# Substitutions in a nanobody directed at a bacterial cytoplasmic protein

Target, a bacterial cytoplasmic protein: MVIYDPEYLQQAHRASIFHKTQIEQSDICGCFYCLGIFYPDGILEWTDQENSAGETAWCPLCAMDAVIGSASGFPVTDRGFLIQMNAKWFSSDDDDETDE

Starting nanobody, numbered sequentially along the chain: EVQLVESGGGVVQPGGSLRLSCAASGFTLSDYLMYWYRQAAGIERELIASINSRGGTAYVDSVKGRFTISRDNSENTMYLQMNSLRAEDTGLYYCARLGVKGLRLRRRHKRPKLYWGQGTLVTVSS

Modelled complex:
């Protein structure tokens, strides 16, 4: 399994926001929250409409703003990449968000 | 009490079809983002399909075109129609509900809690 440097993962995080044009140029997308891999045409909703740098995709599967497109140059279909991004950005120690 | 009960699993040959059901109680299914996950032996559960409160559906690339998620709000039940089944589709299939309502999650926040069913076994074998 490829082990990614923390700085590489930090750079990849920047590709998860303000990225509508890049997503539209991508062949495939990955989500580092749910680890789903999907085609860009499956994206249903966007946020950050007021940002001049562009809009941000909501993951169509899990609704997290954790989508990276292949046009970023990051290995979005490598499960190991998505897992390491997940571990860096989402802590399981604080899973307490619920309506109930 | 939130409850999710899956059914419809079984043994089927490659190329075959199954329809899974997820009966929900203790909440209104259409108010929440709902999921189907699957788990093959020796690996982590993987999200394969979702349906949001507005009825929008999404699929991972490995099942898109073969699986269809749907719901019947009058029966408070979600479905997964699985067609063109392959050996790699074998596993335990779980329905899950997101612990918060609606479509929107705050990014970089804590993991949302999921509520799980017990799972239903799908075996695709020749």
């Amino acid at each position: 399994m490829v082990i990614y440097d923390p700085e590489y993962l930090q750079q990849a995080h920047r590709a998860s926001i303000f990225h509508k044009t890049q997503i539209e140029q991508s062949d495939i997308c990955g989500c580092f929250y749910c680890l789903g891999i999907f085609y860009p045409d499956g994206i249903l909703e966007w946020t950050d409409q007021e940002n001049s740098a562009g809009e941000t995709a909501w993951c169509p599967l899990c609704a997290m703003d954790a989508v990276i497109g292949s046009a970023s140059g990051f290995p979005v279909t490598d499960r190991g990449f998505l897992i390491q991004m997940n571990a860096k950005w989402f802590s399981s120690d604080d899973d307490d968000e619920t309506d109930e | 009490e939130v409850q999710l009960v899956e059914s419809g699993g079984g043994v089927v040959q490659p190329g075959g079809s199954l329809r899974l059901s997820c009966a929900a109680s203790g909440f209104t299914l259409s108010d929440y983002l709902m999921y189907w996950y699957r788990q093959a032996a020796g690996i982590e559960r993987e999200l394969i399909a979702s349906i949001n409160s507005r009825g929008g559906t999404a699929y991972v690339d490995s099942v898109k075109g073969r699986f269809t998620i749907s719901r019947d709000n009058s029966e408070n039940t979600m479905y997964l129609q699985m067609n063109s089944l392959r050996a790699e589709d074998t596993g335990l299939y779980y329905c899950a509900r997101l612990g918060v309502k609606g479509l929107r999650l705050r990014r970089r926040h804590k993991r949302p809690k999921l509520y799980w069913g017990q799972g239903t076994l799908v075996t695709v074998s020749s």

All structures and effects on binding were computed, and none was tested experimentally.

## Trial 1: Lys110→Tyr

Binder Lys110, in CDR3, lay against target Asp94 and Asp96. Tyrosine here was predicted to impair engagement with the target. The variant could not be placed reliably, but losing a positive charge beside two carboxylates was a plausible cause.

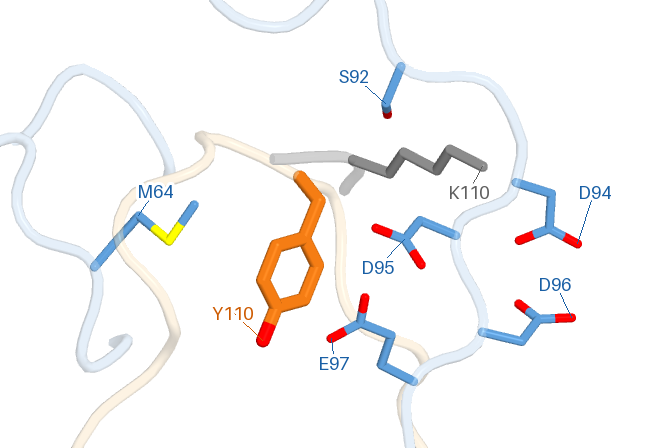
Lys110→Tyr near target Asp94 and Asp96, with the old side chain gray, the new one orange and target residues blue. Only one of the repeated predictions is pictured each time, with dashes for its possible hydrogen bonds; the text follows the consensus of the predictions, so the two can differ.

## Trial 2: Gly99→Glu

Binder Gly99, in CDR3, shared a main-chain hydrogen bond with target Asp99. The glutamate variant was a weaker predicted binder than the parent sequence. Its contacts were uncertain; a long, acidic side chain may have suited this acidic segment poorly.

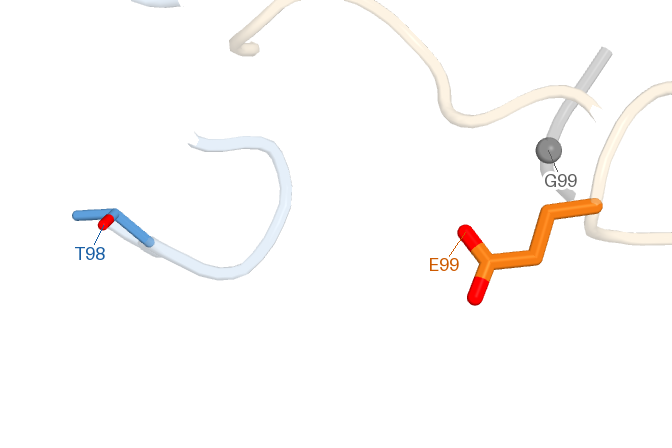
Gly99→Glu beside target Thr98.

## Trial 3: Arg107→Phe

Arg107 of CDR3 rested on target Asp65 and formed a salt bridge with it. According to the prediction, the phenylalanine variant bound worse than the parent sequence. No dependable complex emerged, possibly because an uncharged ring could not replace the ion pair.

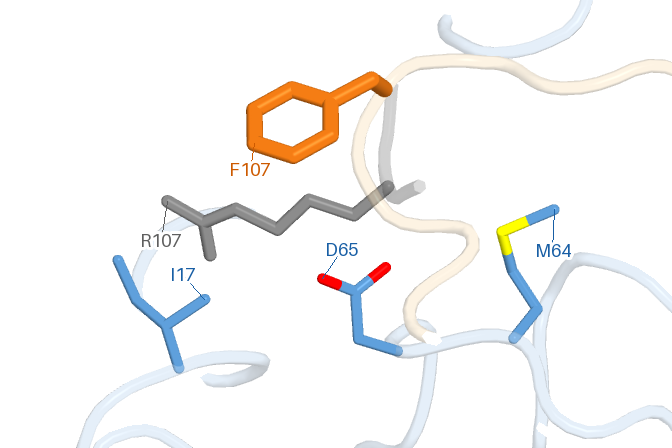
Arg107→Phe with target Ile17, Met64 and Asp65.

## Trial 4: Lys110→Glu

This substitution reversed the charge of the binder lysine touching target Asp94 and Asp96. All told, the variant was expected to bind more weakly. Its placement was unresolved, but together with the tyrosine result this suggested a preference for positive charge here.

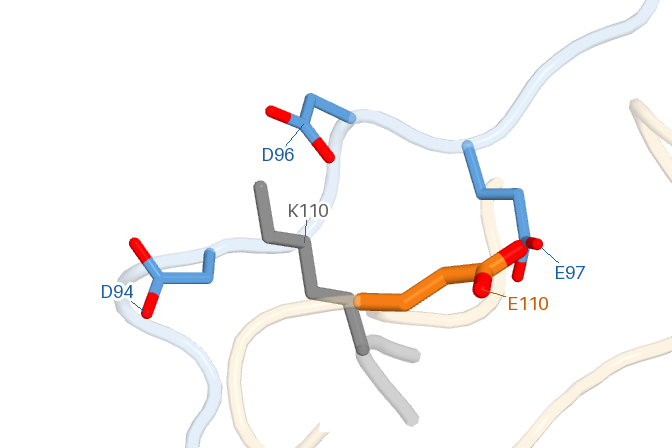
Lys110→Glu overlaid on the parent pose, with target Asp94, Asp96 and Glu97.

## Trial 5: Tyr32→Trp

Tyr32 of CDR1 only grazed target Asp99 and Glu100. In this binder, tryptophan reduced predicted binding. The model settled on no clear arrangement, and the slight original contacts did not readily explain the loss.

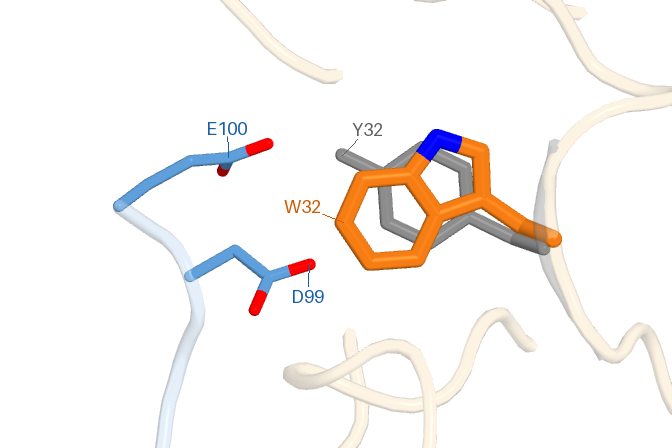
Tyr32→Trp overlaid on the parent pose, with target Asp99 and Glu100.

## Trial 6: Tyr32→Met

Methionine replaced the same binder tyrosine at the edge of target Asp99 and Glu100. Computed binding came out weaker than for the parent sequence. New contacts could not be assigned, but losses with both a larger ring and a flexible chain suggested that tyrosine's shape or hydroxyl mattered.

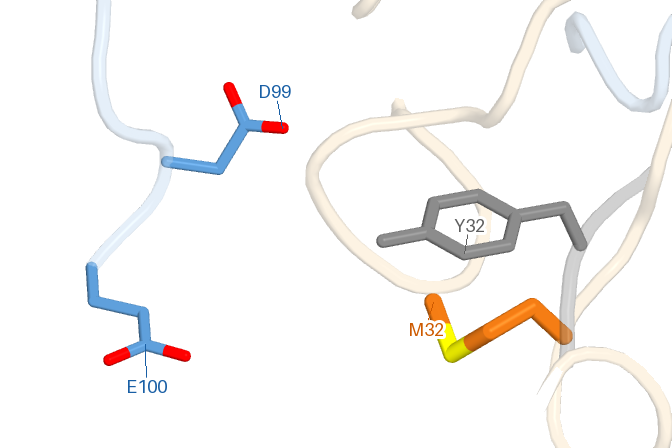
Tyr32→Met near target Asp99 and Glu100.

## Trial 7: Gly56→Gln

Gly56 of CDR2 made marginal contact with target Leu44. With glutamine, predicted engagement was roughly preserved, and the parent sequence stayed unchanged. Gln56 packed against Leu44, while binder Tyr115 lost its hydrogen bond to target Glu100, so gain and loss may have offset each other.

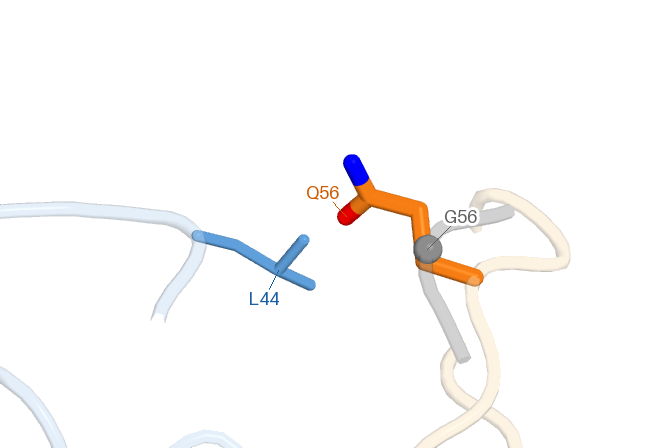
Gly56→Gln beside target Leu44.

## Trial 8: Gly99→His

Histidine replaced the CDR3 glycine whose backbone bonded to that of target Asp99. The result was a weaker predicted binder than the parent sequence. No trustworthy pose was obtained; like glutamate, histidine may have been too large for this close approach of the chains.

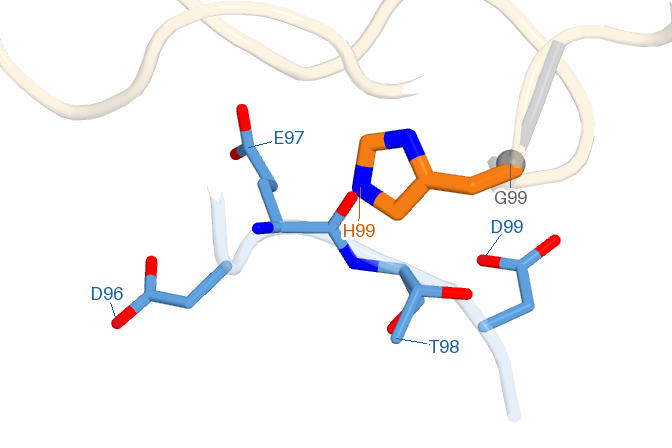
Gly99→His overlaid on the parent pose, with target Asp96 through Asp99.

## Trial 9: Val100→His

Val100 of CDR3 sat against target Glu97 and Thr98. The histidine variant was predicted to bind worse than the parent sequence. Its contacts remained undefined, although a polar ring plausibly fitted less well than an aliphatic group.

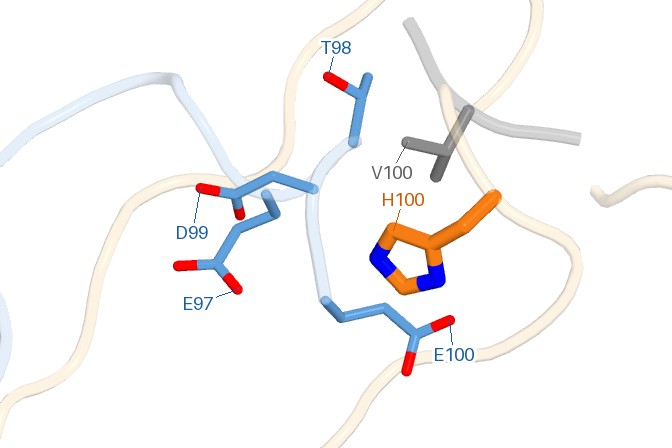
Val100→His with target Glu97 through Glu100.

## Trial 10: Arg111→Leu

Arg111 of CDR3 touched target Tyr33 and Asp95 and hydrogen-bonded to target Asn86 and the Phe90 backbone. Overall, the leucine variant bound more weakly in the model. It had no reliable orientation, perhaps because leucine lacked arginine's reach, charge and hydrogen-bond donors.

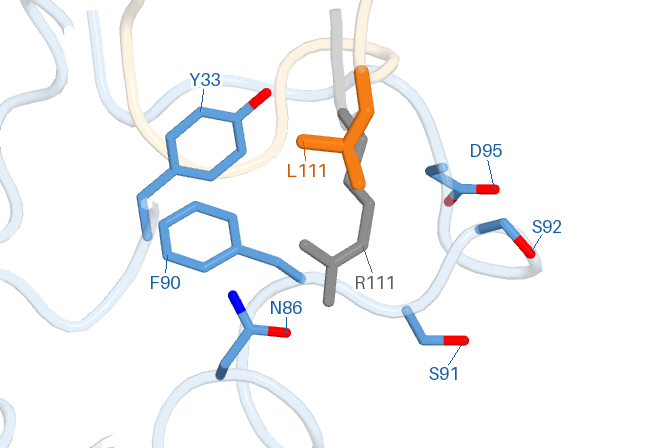
Arg111→Leu with target Tyr33, Asn86, Phe90 and Asp95.

## Trial 11: Val100→Ile

This substitution added one carbon to the binder valine contacting target Glu97 and Thr98. It boosted predicted binding and entered the parent sequence. Ile100 touched the same two residues. Unlike histidine, it kept valine's branched, aliphatic character, and it probably filled the space more fully.

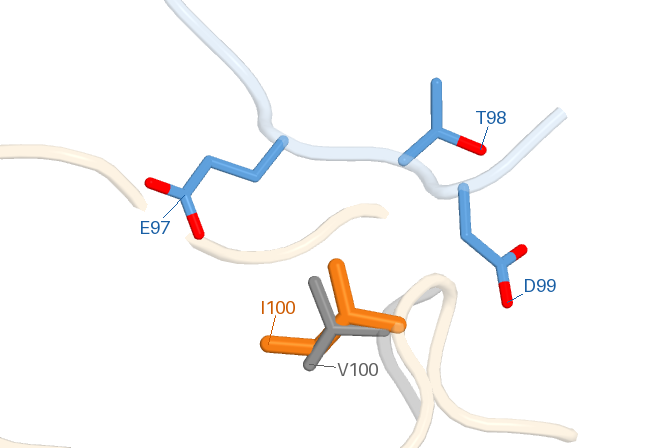
Val100→Ile with target Glu97, Thr98 and Asp99.

## Trial 12: Arg104→Gly

Arg104 of CDR3 formed a salt bridge with target Glu45 and leaned on target Trp58. With glycine, computed binding came out stronger than for the parent sequence, and the substitution was retained.

Gly104 merely brushed target Trp58 and Ala63, but contacts shifted elsewhere. Binder Asn52 gained a hydrogen bond to Glu45, binder Tyr35 gained one to the backbone of target Cys62, and binder Leu47 met that cysteine. Binder Leu33 left Cys62, and binder Asp61 lost its packing and main-chain bond with target Ile37. A more flexible loop may have let the nanobody settle differently, outweighing the lost salt bridge.

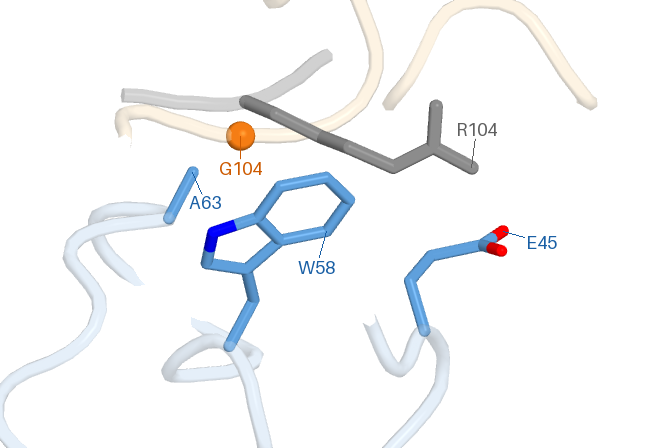
Arg104→Gly with target Glu45, Trp58 and Ala63.

## Trial 13: Tyr32→Lys

In the current parent sequence, binder Tyr32 packed against target Asp99 and hydrogen-bonded to it. Lysine was predicted to impair engagement severely. The complex could not be modeled with confidence; a complementary charge apparently did not make up for the phenol ring.

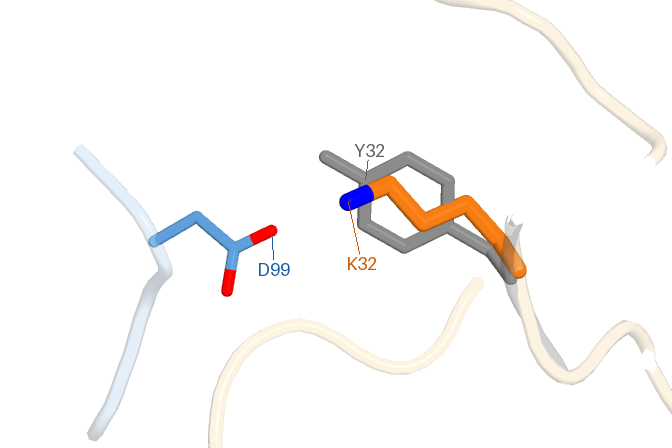
Tyr32→Lys overlaid on the parent pose, with target Asp99.

## Trial 14: Gly104→Ile

Binder Gly104 lay just within reach of target Trp58 and Ala63. The isoleucine variant was a far weaker predicted binder than the parent sequence. Its binding mode was unclear. Since arginine had been accommodated here, rigid branching next to the backbone was a likelier cause than size alone.

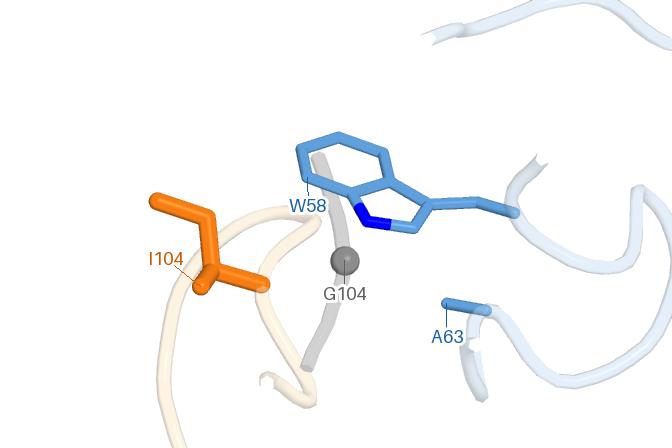
Gly104→Ile near target Trp58 and Ala63.

## Trial 15: Leu103→Ile

Leu103 of CDR3 packed against target Glu45 and Trp58. According to the prediction, the isoleucine variant bound worse than the parent sequence. Ile103 kept both partners, and binder Arg107 and Arg111 gained contacts with target Asp65 and Phe90, respectively. These contacts did not explain the decline.

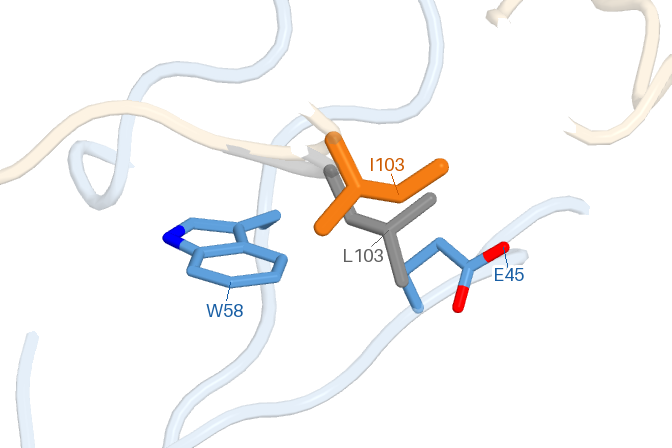
Leu103→Ile with target Glu45 and Trp58.

## Trial 16: Gly99→Ala

Alanine added a methyl group to the binder glycine that bonded to the backbone of target Asp99. All told, the variant was predicted to bind more strongly, and it was kept.

Ala99 rested on target Thr98 in place of that bond. Binder Arg106 exchanged a hydrogen bond to target Thr47 for packing, while binder Arg107 gained contact with target Ile17 and a salt bridge with target Asp48. A methyl probably fitted where glutamate and histidine could not, although those were tried in an earlier parent sequence.

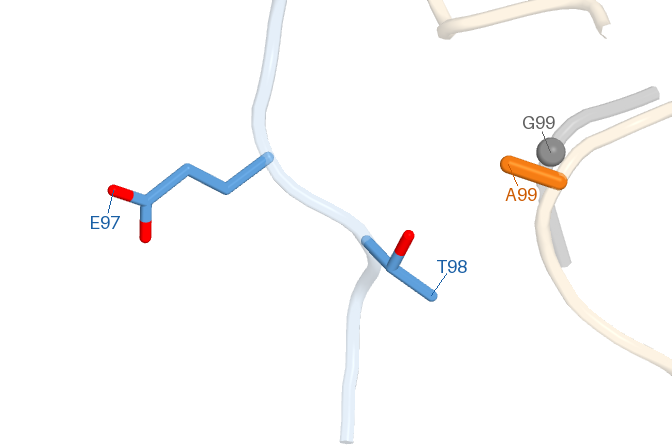
Gly99→Ala with target Glu97 and Thr98.

## Val100→Ile + Arg104→Gly + Gly99→Ala

The best design carried these three CDR3 substitutions, had a confidently modeled interface and was predicted to bind far better than the starting nanobody.

Final sequence: EVQLVESGGGVVQPGGSLRLSCAASGFTLSDYLMYWYRQAAGIERELIASINSRGGTAYVDSVKGRFTISRDNSENTMYLQMNSLRAEDTGLYYCARLAIKGLGLRRRHKRPKLYWGQGTLVTVSS

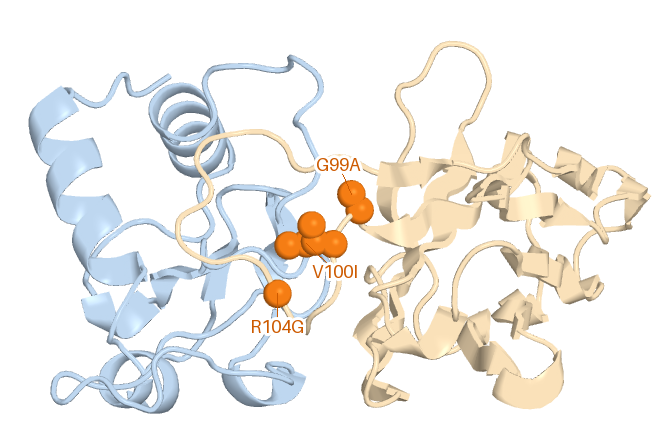
The final complex, with the target pale blue, the binder pale orange and the substituted side chains as orange spheres.

In this model, binder Tyr35, Leu47, Ser50 and Ala58 held the target's Pro60–Cys62 loop through packing and hydrogen bonds to its backbone, while binder Asn52 and Arg54 supplied polar partners for target Glu45. In CDR3, Leu105 made main-chain bonds to target Ala63 and Asp65, Arg106 and Arg107 paired with target Asp48, and Arg107 also paired with Asp65. Binder His109 lay on target Trp89, and binder Arg111 and Pro112 on target Tyr33. Most of these positions were never varied.

Among the binder positions tested, the predictions favored alanine at 99 and isoleucine at 100 against target Thr98, leucine at 103 against target Trp58, and flexible glycine at 104. They also favored keeping Tyr32 and the basic residues at 107, 110 and 111, in line with the target's acidic surface. They disfavored large side chains at 99, a polar ring at 100, and branching next to the backbone at 103 or 104.